# Learning what an antibody needs at one protein surface

The target is the putative Se/S carrier protein-like domain-containing protein from Clostridiaceae. Every structure and binding effect described here is computed, not measured at the bench.

Target sequence: MSQQGFYVVVFDSTHHAISAEKQLKKEKIAFNVIPTPREITASCGLSIKFNAEVLGTVQKVVEQENIAVKGVYIIEKLHDRKRVTQVS

Starting antibody Fv, with each chain numbered sequentially from its first residue: VH: EVQLVQSGAEVKKPGASVKVSCKASGYTITDSFMYWVRQAPGQGLEWIGEIAPKTGKTNFNEKFKSRATLTVDTSTSTAYLELSSLRSEDTAVYYCARGLTMDYWGQGTLVTVSS VL: DIQMTQSPSSLSASVGDRVTITCKASQNIYGNLAWFQQKPGKAPKGLIYSAKKLESGVPSRFSGSGSGTDFTLTISSLQPEDFATYYCQQHNPYSTTFGQGTKVEIK

In silico complex, binder last:
């Protein structure tokens, strides 16, 4: 089976991570809270994982609600390795 | 329970402005985007714009961008749509709707524009 | 701009019928589609969001399917309260558009 990539929005502020989770939940956006991937240096250990379907919507929410993020990353599995690319 | 209660019907002449209010209760107004949609008699639904109540940031249907203003007064939990330079084709029922999914709608405000 | 085209524009059906309404997007919207019901003189009511998820309190006879550009609302066994106009709606990050509506009438 081919491995699929996923997106993660990463934070340096626990306050903004919590705000993002709250706003995304209230807007009924599909996501999971995960530990920040080890490949990404961040001050907050919580990140939000989501699929391409809602990428634009997540970006809209964090932008229009002034939620500070470290960045948005795509994580892809290639063979036995991960590729982490910052997309914003 | 979530409710959105809108202001009453308006009759306006061409060239005037109208300001429709939408009072939110049963949730904190800053927790969700607010959408504005209209429906001309016998017609479908037309999106006007949206506002992020916490920040005041907006997005508009290009058709309305030059004439529409969206605001929120968080102290009264009330969102407002102001539409200027009214024309007869602006005659419609105007709705506010909560959130990206538009899960709750106001009862609608009929705005009639006639000379 | 993403255009949403519903089919049919209207249909006549009897209580108990299976009703299918389609909605086609002019470009890929993934599953970012909602369905609404509107009765005369009333505000629209949300039925389905994210293409397939039922809004709270919506009867299980309503279901949504599809992804990408082609979407379907199905009413498995039409009830008297289901005679209404139905709209699909896409949610682009910074805009939204509705289909033109499908009127479901009693046969």
């Amino acid at each position: 089976m081919s491995q699929q990539g996923f997106y993660v929005v990463v934070f340096d502020s626990t306050h903004h991570a919590i705000s993002a989770e709250k706003q995304l939940k209230k807007e009924k956006i599909a996501f999971n809270v995960i530990p920040t991937p080890r490949e990404i240096t961040a001050s907050c250990g919580l990140s939000i994982k989501f699929n391409a379907e809602v990428l634009g919507t997540v970006q809209k929410v964090v932008e229009q609600e002034n939620i500070a993020v470290k960045g948005v990353y795509i994580i892809e599995k290639l063979h036995d390795r991960k590729r982490v690319t910052q997309v914003s | 329970e979530v409710q959105l209660v809108q202001s009453g019907a308006e009759v306006k002449k061409p060239g005037a402005s109208v300001k429709v209010s939408c009072k939110a209760s049963g949730y904190t107004i800053t927790d969700s985007f607010m959408y504005w949609v209209r429906q001309a008699p016998g017609q479908g639904l037309e999106w006007i714009g949206e506002i992020a109540p916490k920040t005041g940031k907006t997005n508009f249907n290009e058709k309305f961008k030059s004439r529409a203003t969206l605001t929120v007064d968080t102290s009264t939990s009330t969102a407002y749509l102001e539409l200027s330079s009214l024309r007869s084709e602006d005659t419609a029922v105007y709705y506010c709707a909560r959130g990206l999914t538009m899960d709750y709608w106001g009862q609608g405000t009929l705005v009639t524009v006639s000379s | 701009d993403i255009q949403m085209t519903q089919s049919p524009s209207s249909l006549s059906a009897s209580v108990g019928d299976r009703v299918t309404i389609t909605c086609k997007a002019s470009q890929n919207i993934y599953g970012n589609l909602a369905w609404f019901q509107q009765k005369p003189g009333k505000a629209p009511k949300g039925l389905i969001y994210s293409a397939k998820k039922l809004e709270s309190g919506v009867p299980s006879r309503f279901s949504g399917s599809g992804s990408g550009t082609d979407f379907t609302l199905t009413i498995s066994s039409l009830q008297p309260e289901d005679f209404a106009t139905y709209y699909c709606q896409q949610h682009n990050p910074y805009s939204t558009t509705f289909g033109q509506g499908t009127k479901v009438e009693i046969k």

## 1. Heavy p.Phe33Arg/p.Gly99Arg

Problem: Heavy Phe33 sits in CDR-H1 and heavy Gly99 in CDR-H3. What happens when both become arginine?

Solution: Computed binding goes down sharply, so the starting design remains the baseline. There, Phe33 lies against target Lys60, Val61 and Gln64, and its backbone hydrogen-bonds to target Glu27; Gly99 makes only slight contact with Glu27. The variant has no trustworthy modelled pose. Replacing a nonpolar ring with a positive charge beside Lys60 probably hurts, but the two changes are not separated.

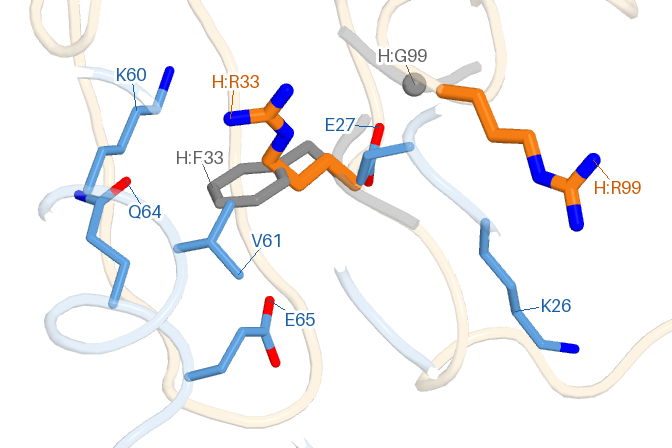
Heavy p.Phe33Arg/p.Gly99Arg laid onto the earlier pose, old side chains gray and new ones orange, with target residues including Lys60, Val61 and Gln64 in blue. The close-ups each come from a single predicted structure, whose polar contacts are dashed; some don't hold up in repeat predictions, and the text doesn't count them.

## 2. Heavy p.Thr30Trp, light p.Gly31Met

Problem: One change is in CDR-H1, the other in CDR-L1. Do two larger side chains help at these positions?

Solution: The variant comes out behind in the prediction, and the baseline is kept. Heavy residue 30 grazes target Gln23 before and after. Light Met31 now rests on target Glu53, which Gly31 only brushed. Elsewhere, heavy Leu100 loses its packing on target Ile29, and light Tyr30 loses its packing on target Ala52. Nonpolar Met may simply be a poor match for charged Glu53.

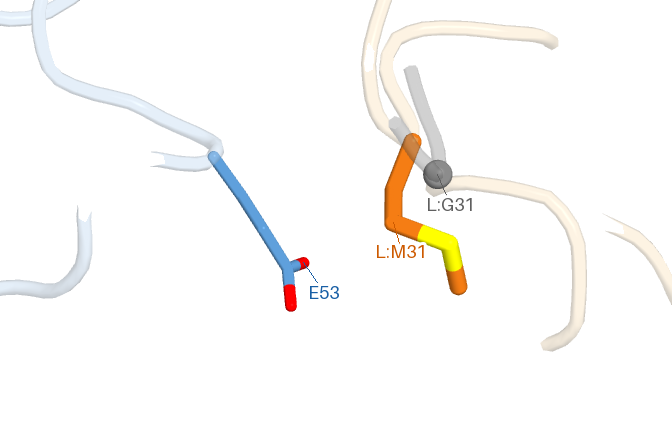
Light p.Gly31Met beside target Glu53.

## 3. Light p.Tyr94Phe

Problem: Light Tyr94 lies in CDR-L3. What does removing only its hydroxyl group do?

Solution: The change is predicted to be harmful, and the baseline stands. Tyr94 packs on target Lys60 and hydrogen-bonds to target Glu63. Phe94 keeps the packing but loses the hydrogen bond. The likely reason is that a polar contact disappears and nothing replaces it.

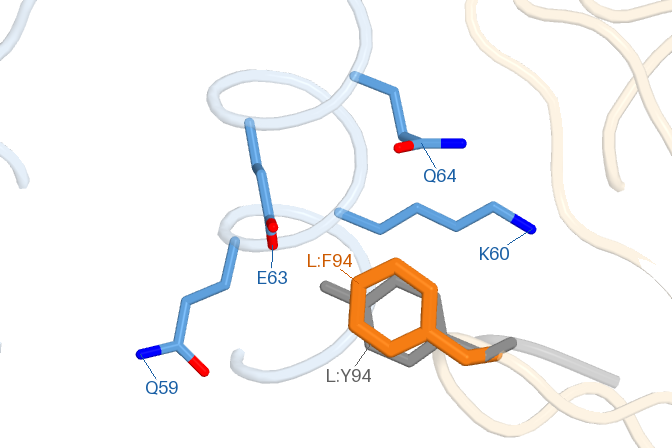
Light p.Tyr94Phe with target Gln59, Lys60, Glu63 and Gln64.

## 4. Heavy p.Asp31Gln/p.Leu100Ile

Problem: Asp31 is in CDR-H1 and Leu100 in CDR-H3. How does the complex respond to a neutral side chain at the first and a reshaped nonpolar one at the second?

Solution: This variant is favored by the calculation and becomes the new baseline. Asp31 had salt bridges with target Lys22 and Lys26; Gln31 only packs on Lys26. Ile100 keeps the backbone hydrogen bond to target Glu27 and the packing there, but gives up contact with Ile29. The listed contacts shrink, so they don't explain the gain, and neither change can claim it alone.

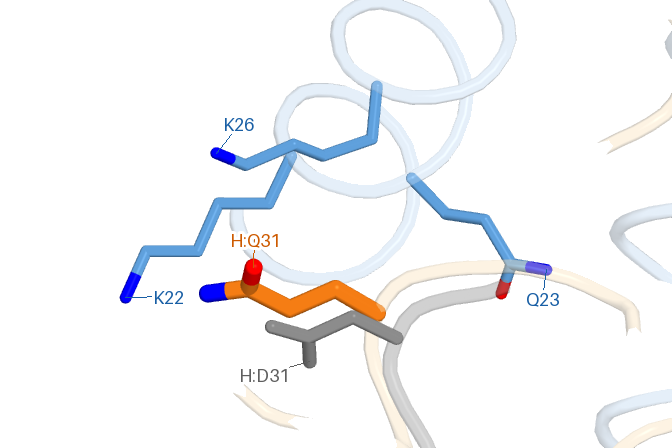
Heavy p.Asp31Gln near target Lys22, Gln23 and Lys26.

## 5. Heavy p.Gln31Trp/p.Gly99Tyr

Problem: Can CDR-H1 and CDR-H3 each accept a large aromatic side chain here?

Solution: The pair is strongly disfavored by the calculation, so the baseline is unchanged. There are gains: Trp31 still packs on target Lys26 and adds a backbone hydrogen bond to Gln23, Tyr99 packs on Glu27, and heavy Ser32 hydrogen-bonds to Glu27. But heavy Phe33 loses its backbone hydrogen bond to Glu27 and its packing there, and heavy Lys54 no longer packs on Glu65. The added bulk may disturb its neighbors, though which change is responsible is unknown.

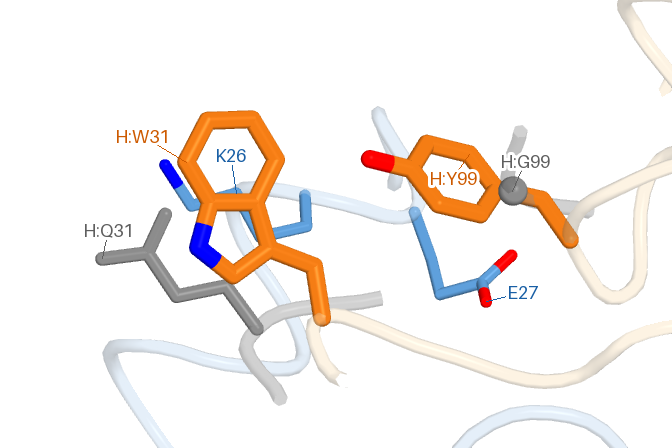
Heavy p.Gln31Trp/p.Gly99Tyr with target Lys26 and Glu27.

## 6. Heavy p.Ala52Ser, light p.Tyr94Ser

Problem: Both CDR-H2 residue 52 and CDR-L3 residue 94 become serine. What is the effect on the complex?

Solution: The variant is predicted to destabilize the complex badly, and the baseline holds. Ala52 packed on target Gln64 and Glu65; Ser52 hardly meets Gln64. Tyr94 packed on Lys60 and Gln64 and hydrogen-bonded to Glu63; Ser94 has no lasting contact. Heavy Tyr35 also loses its hydrogen bond to Lys60, and heavy Asn59 its bond to Gln64. Serine is probably too small to replace tyrosine's ring, but the changes came together.

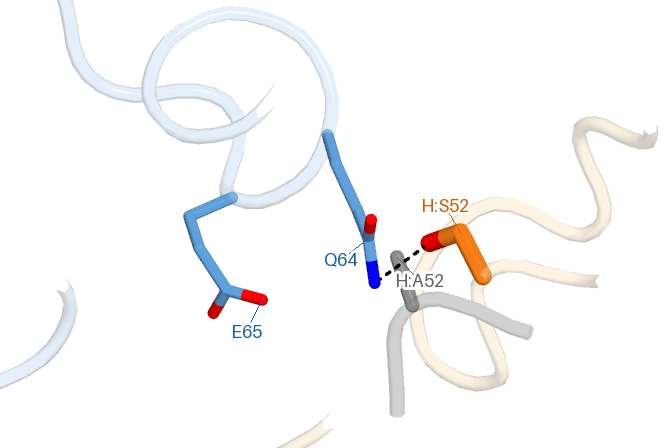
Heavy p.Ala52Ser near target Gln64 and Glu65.

## 7. Heavy p.Ile100Asp

Problem: Heavy Ile100, in CDR-H3, becomes a negatively charged residue. Does the interface tolerate it?

Solution: Computed binding goes down by a wide margin, and Ile100 stays in the baseline. Ile100 packs on target Glu27, and its backbone hydrogen-bonds to the same residue. With Asp100, the model gives no dependable pose. Placing a negative charge beside negative Glu27 is a plausible cause.

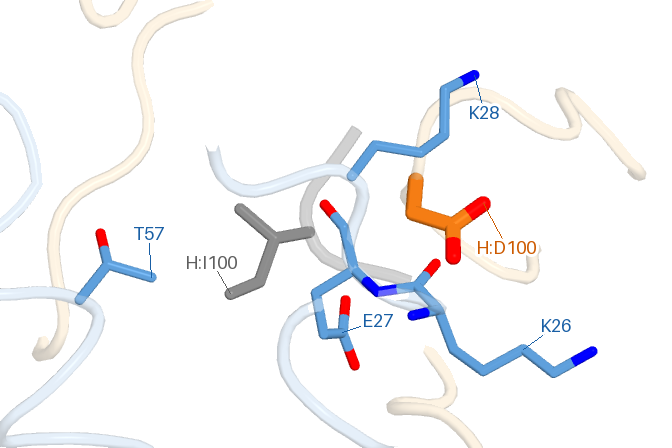
Heavy p.Ile100Asp laid onto the earlier pose, with target Lys26, Glu27, Lys28 and Thr57.

## 8. Heavy p.Lys54Arg

Problem: In CDR-H2, one positively charged side chain replaces another. Does it matter which one is present?

Solution: The change is predicted to be harmless, with binding about level; the baseline keeps Lys54. Both residues pack on target Glu65, although the backbone hydrogen bond from residue 54 to Glu65 is gone in the variant. The retained positive charge near an acidic residue may be what counts.

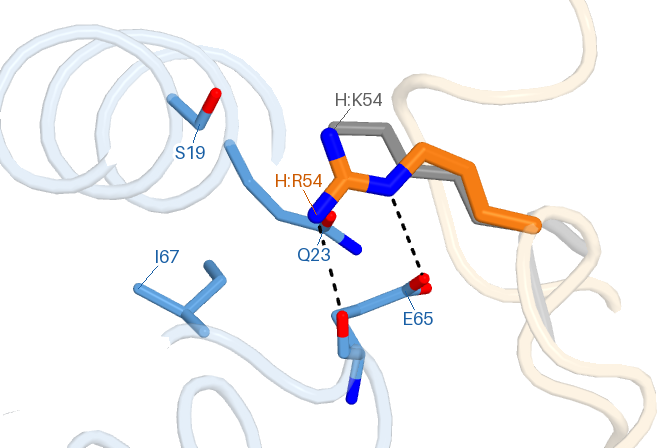
Heavy p.Lys54Arg with target Ser19, Gln23, Glu65 and Ile67.

## 9. Heavy p.Ala52Ser, light p.Tyr94Trp

Problem: Serine is placed at heavy 52 again, now with tryptophan at light 94. How does this pairing fare?

Solution: It comes out ahead in the prediction and is the new baseline. Ser52 hydrogen-bonds to target Glu65. Trp94 loses tyrosine's hydrogen bond to Glu63 but packs on Lys60, Glu63 and Gln64. Heavy Gln31 gains a hydrogen bond to Lys26, while heavy Asn59 loses one to Gln64. The sixth variant shared Ser52 and the same parent, so the gap between the two traces to light 94, where a broad aromatic ring probably suits better than serine. Whether Ser52 helps by itself is untested.

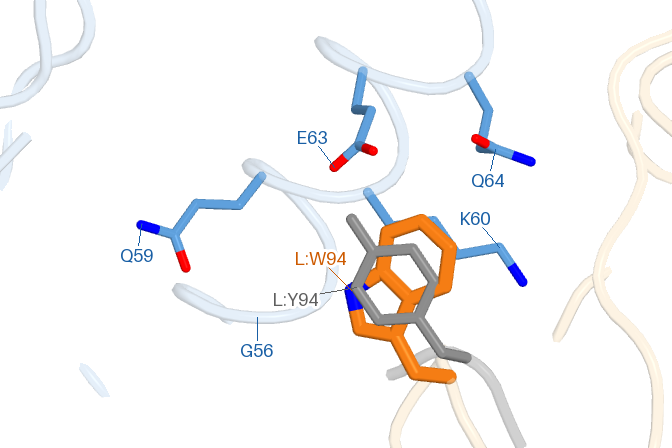
Light p.Tyr94Trp among target Gly56, Gln59, Lys60, Glu63 and Gln64.

## 10. Heavy p.Lys57Tyr, light p.Asn32Lys

Problem: Heavy Lys57 belongs to CDR-H2 and light Asn32 to CDR-L1. Can both be exchanged at once?

Solution: The variant is predicted to be very harmful, and the baseline remains. Lys57 hydrogen-bonds to the backbone of target Glu63 and to Asn66, and packs on Gln64; light Asn32 hydrogen-bonds to the backbone of Glu53. Neither new residue has a reliable modelled position. Losing lysine's charged, polar end may matter, but the contacts cannot apportion the damage.

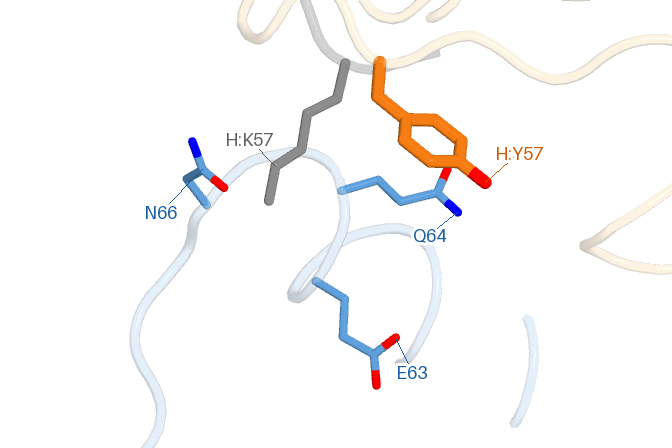
Heavy p.Lys57Tyr with target Glu63, Gln64 and Asn66.

## 11. Heavy p.Ser32His/p.Phe33Val

Problem: Two neighbors in CDR-H1 change together, one growing and one shrinking. What follows?

Solution: The calculation disfavors this heavily, leaving the baseline in place. His32 packs on target Lys26, but Val33 touches only Gln64, where Phe33 also reached Glu27, Lys60 and Val61 and made a backbone hydrogen bond to Glu27. The whole pose shifts, and the hydrogen bonds from heavy Gln31 to Lys26 and from heavy Tyr35 to Lys60 are lost. Valine is probably too small to fill phenylalanine's place, though His32 may contribute.

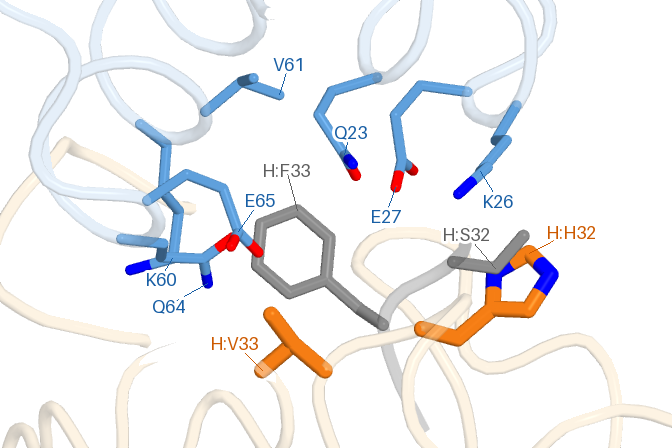
Heavy p.Ser32His/p.Phe33Val with target residues including Lys26, Glu27, Lys60 and Val61.

## 12. Heavy p.Thr58Asn, light p.Asn32Ser

Problem: What do these two exchanges among polar residues, in CDR-H2 and CDR-L1, do to binding?

Solution: Computed binding goes down, and the baseline is retained. The backbone of Thr58 hydrogen-bonds to target Gln64; Asn58 only skims that residue. Light Ser32 preserves the hydrogen bond to the backbone of Glu53. The visible loss is therefore at heavy 58, a hint rather than proof of where the harm arises.

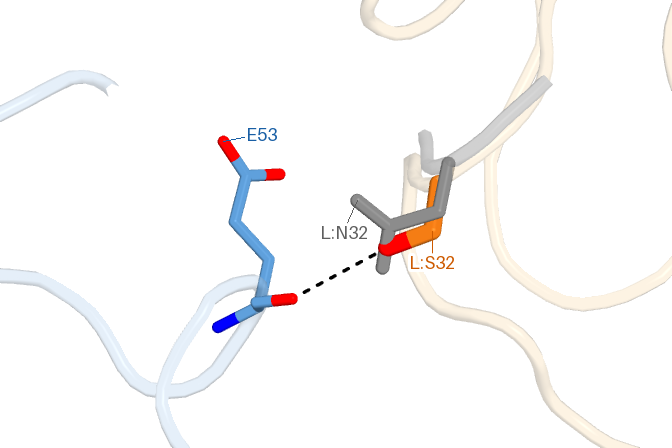
Light p.Asn32Ser next to target Glu53.

## 13. Heavy p.Thr55Asn

Problem: Heavy Thr55, in CDR-H2, becomes another polar residue. Is the swap neutral?

Solution: No: it falls far behind in the prediction, and the baseline keeps Thr55. Asn55 still hydrogen-bonds to the backbone of target Gln64 but no longer packs on Glu65 and Asn66. Other contacts rearrange: heavy Gln31 loses Lys26, light Asn32 loses the Glu53 backbone, and heavy Ile100 moves onto Thr57 and Lys60. Asparagine lacks threonine's nonpolar methyl group, which may explain the lost packing.

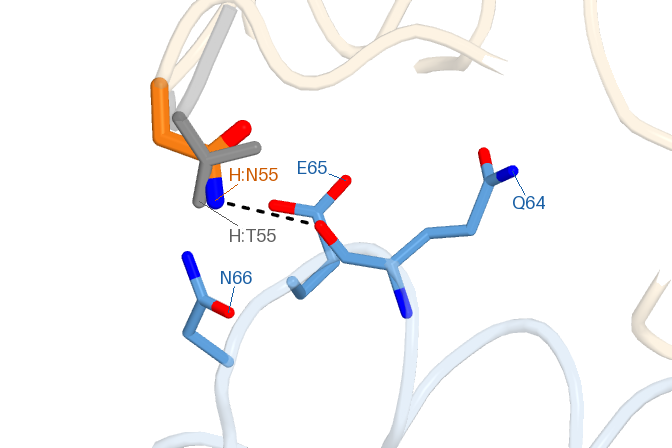
Heavy p.Thr55Asn with target Gln64, Glu65 and Asn66.

## 14. Heavy p.Gln31Asp, light p.Trp94Ser

Problem: CDR-H1 regains a negative charge while CDR-L3 loses its large ring. Where does the balance fall?

Solution: The variant is predicted to destabilize the complex, so the baseline is not replaced. Asp31 forms a salt bridge with target Lys26 and a backbone hydrogen bond to Gln23. Ser94, however, finds no stable partner where Trp94 covered Lys60, Glu63 and Gln64. Heavy Tyr35 and light Pro93 also lose hydrogen bonds to Lys60. The missing aromatic surface probably outweighs the new charge pairing, though the test is a joint one.

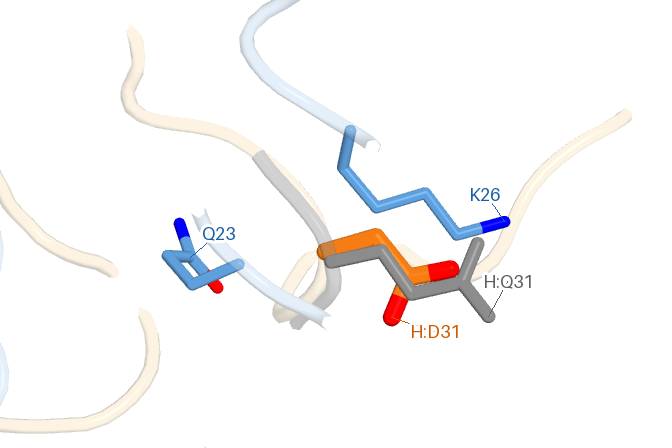
Heavy p.Gln31Asp near target Gln23 and Lys26.

## 15. Heavy p.Phe33Asp, light p.Tyr49Phe

Problem: Heavy 33 receives a negative charge, and light Tyr49, a framework residue, loses its hydroxyl. Does the interface hold?

Solution: Computed binding goes down severely, and neither change is carried forward. Phe33 packs on target Glu27, Lys60, Val61 and Gln64, while light Tyr49 packs on Lys28. No credible pose emerges for the variant. A charge in place of a nonpolar ring, close to Glu27, is the likelier problem, but Phe49 is not cleared.

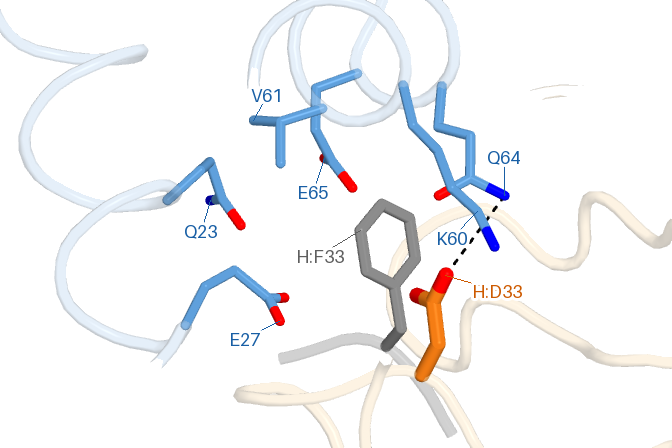
Heavy p.Phe33Asp with target residues including Glu27, Lys60, Val61 and Gln64.

## 16. Heavy p.Ser32Asn

Problem: Heavy Ser32, in CDR-H1, becomes the larger, polar asparagine. What does the interface do with it?

Solution: The change is predicted to be helpful and enters the baseline. Ser32 only skirted target Gln23, Lys26 and Glu27. Asn32 hydrogen-bonds to the backbone of Lys26 and to Glu27, and packs on Glu27. Heavy Gln31 trades its hydrogen bond to Lys26 for a backbone one to Gln23, which heavy Lys54 also hydrogen-bonds. A longer polar side chain probably reaches partners that serine could not.

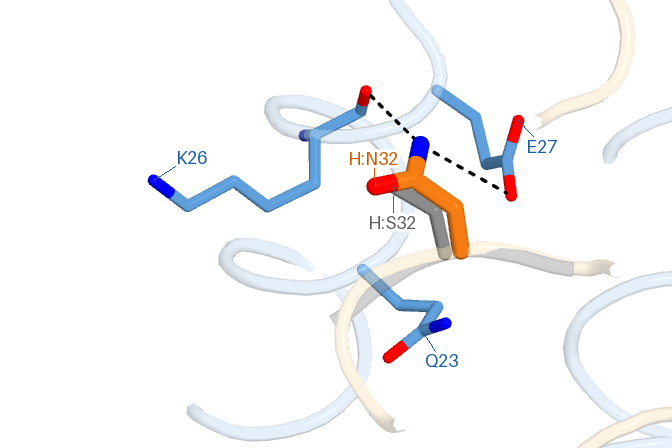
Heavy p.Ser32Asn with target Gln23, Lys26 and Glu27.

## 17. Light p.Tyr49Glu

Problem: Light Tyr49 faces a lysine. Would a negative charge serve better than the aromatic ring?

Solution: The calculation rejects the change by a large margin, and Tyr49 stays in the baseline. Despite its opposite charge, Glu49 scarcely meets target Lys28, on which Tyr49 packs. Heavy Asn32 loses its hydrogen bond to Glu27, and light Pro93 its packing on Lys60. The ring's surface seems to matter more here than charge.

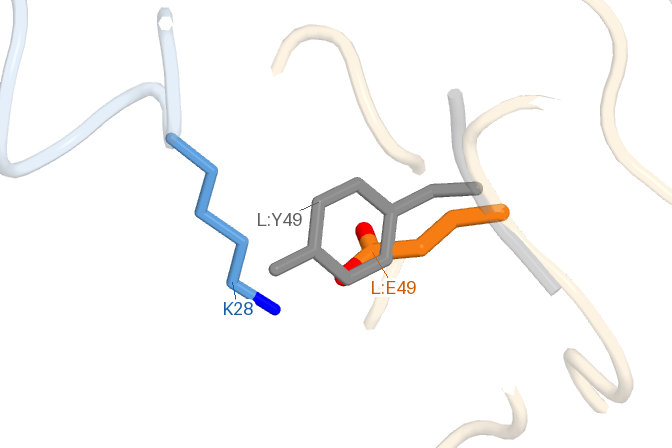
Light p.Tyr49Glu beside target Lys28.

## 18. Heavy p.Thr30Tyr/p.Lys54Tyr

Problem: Tyrosine enters both CDR-H1 and CDR-H2. Can it stand in for threonine and lysine?

Solution: The variant comes out behind in the prediction, and the baseline is unchanged. Tyr30, like Thr30, just grazes target Gln23. Lys54 had a salt bridge with Glu65 and a hydrogen bond to Gln23; Tyr54 has little contact with Glu65. The missing positive charge is a reasonable explanation, with some doubt because the changes are paired.

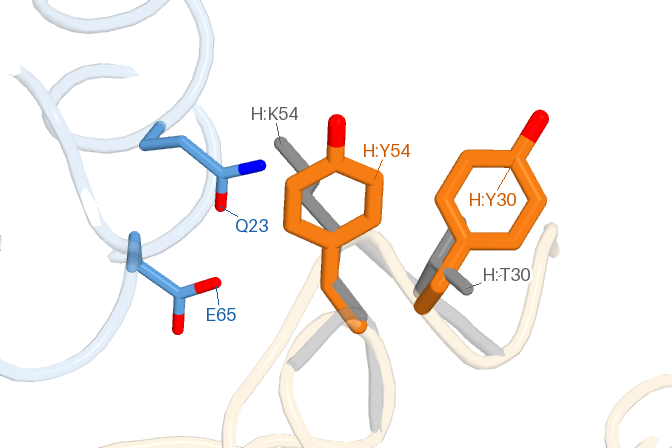
Heavy p.Thr30Tyr/p.Lys54Tyr with target Gln23 and Glu65.

## The best design

The overall best is the baseline from the sixteenth variant, predicted to bind far better than the start. It carries heavy p.Asp31Gln/p.Ser32Asn/p.Ala52Ser/p.Leu100Ile and light p.Tyr94Trp.

Final antibody Fv, numbered the same way: VH: EVQLVQSGAEVKKPGASVKVSCKASGYTITQNFMYWVRQAPGQGLEWIGEISPKTGKTNFNEKFKSRATLTVDTSTSTAYLELSSLRSEDTAVYYCARGITMDYWGQGTLVTVSS VL: DIQMTQSPSSLSASVGDRVTITCKASQNIYGNLAWFQQKPGKAPKGLIYSAKKLESGVPSRFSGSGSGTDFTLTISSLQPEDFATYYCQQHNPWSTTFGQGTKVEIK

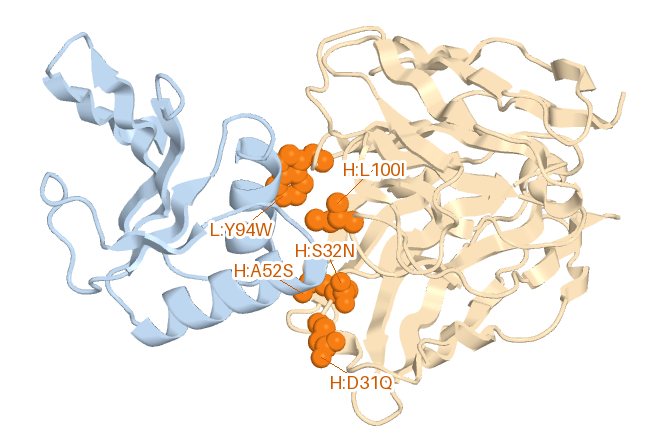
The whole final complex, target pale blue and binder pale orange, with side chains that differ from the start as orange spheres.

## What this target wants from a binder

The predictions favor a large nonpolar ring at heavy 33, against target Lys60 and Val61; Arg, Val and Asp all fared far worse, though always with a partner change. Heavy 100 favors a nonpolar residue beside Glu27, and Asp alone is strongly disfavored.

At light 94, a broad aromatic ring over Lys60, Glu63 and Gln64 looks best: Trp was favored alongside Ser52, while Phe and Ser trailed. Light 49 favors tyrosine over glutamate against Lys28; phenylalanine remains unresolved.

In CDR-H2, keep a positive charge at heavy 54 near Glu65, where Lys and Arg score alike. Keep Thr55, and provisionally Lys57 and Thr58. At heavy 32, asparagine's polar reach to Lys26 and Glu27 is favored. Heavy 31 is less certain: Gln appears in the best design, but no variant isolates it.

Avoid negative charge beside Glu27 and small residues where rings cover the surface. Be wary of bulk at heavy 99, and don't assume that an added salt bridge or hydrogen bond will improve predicted binding.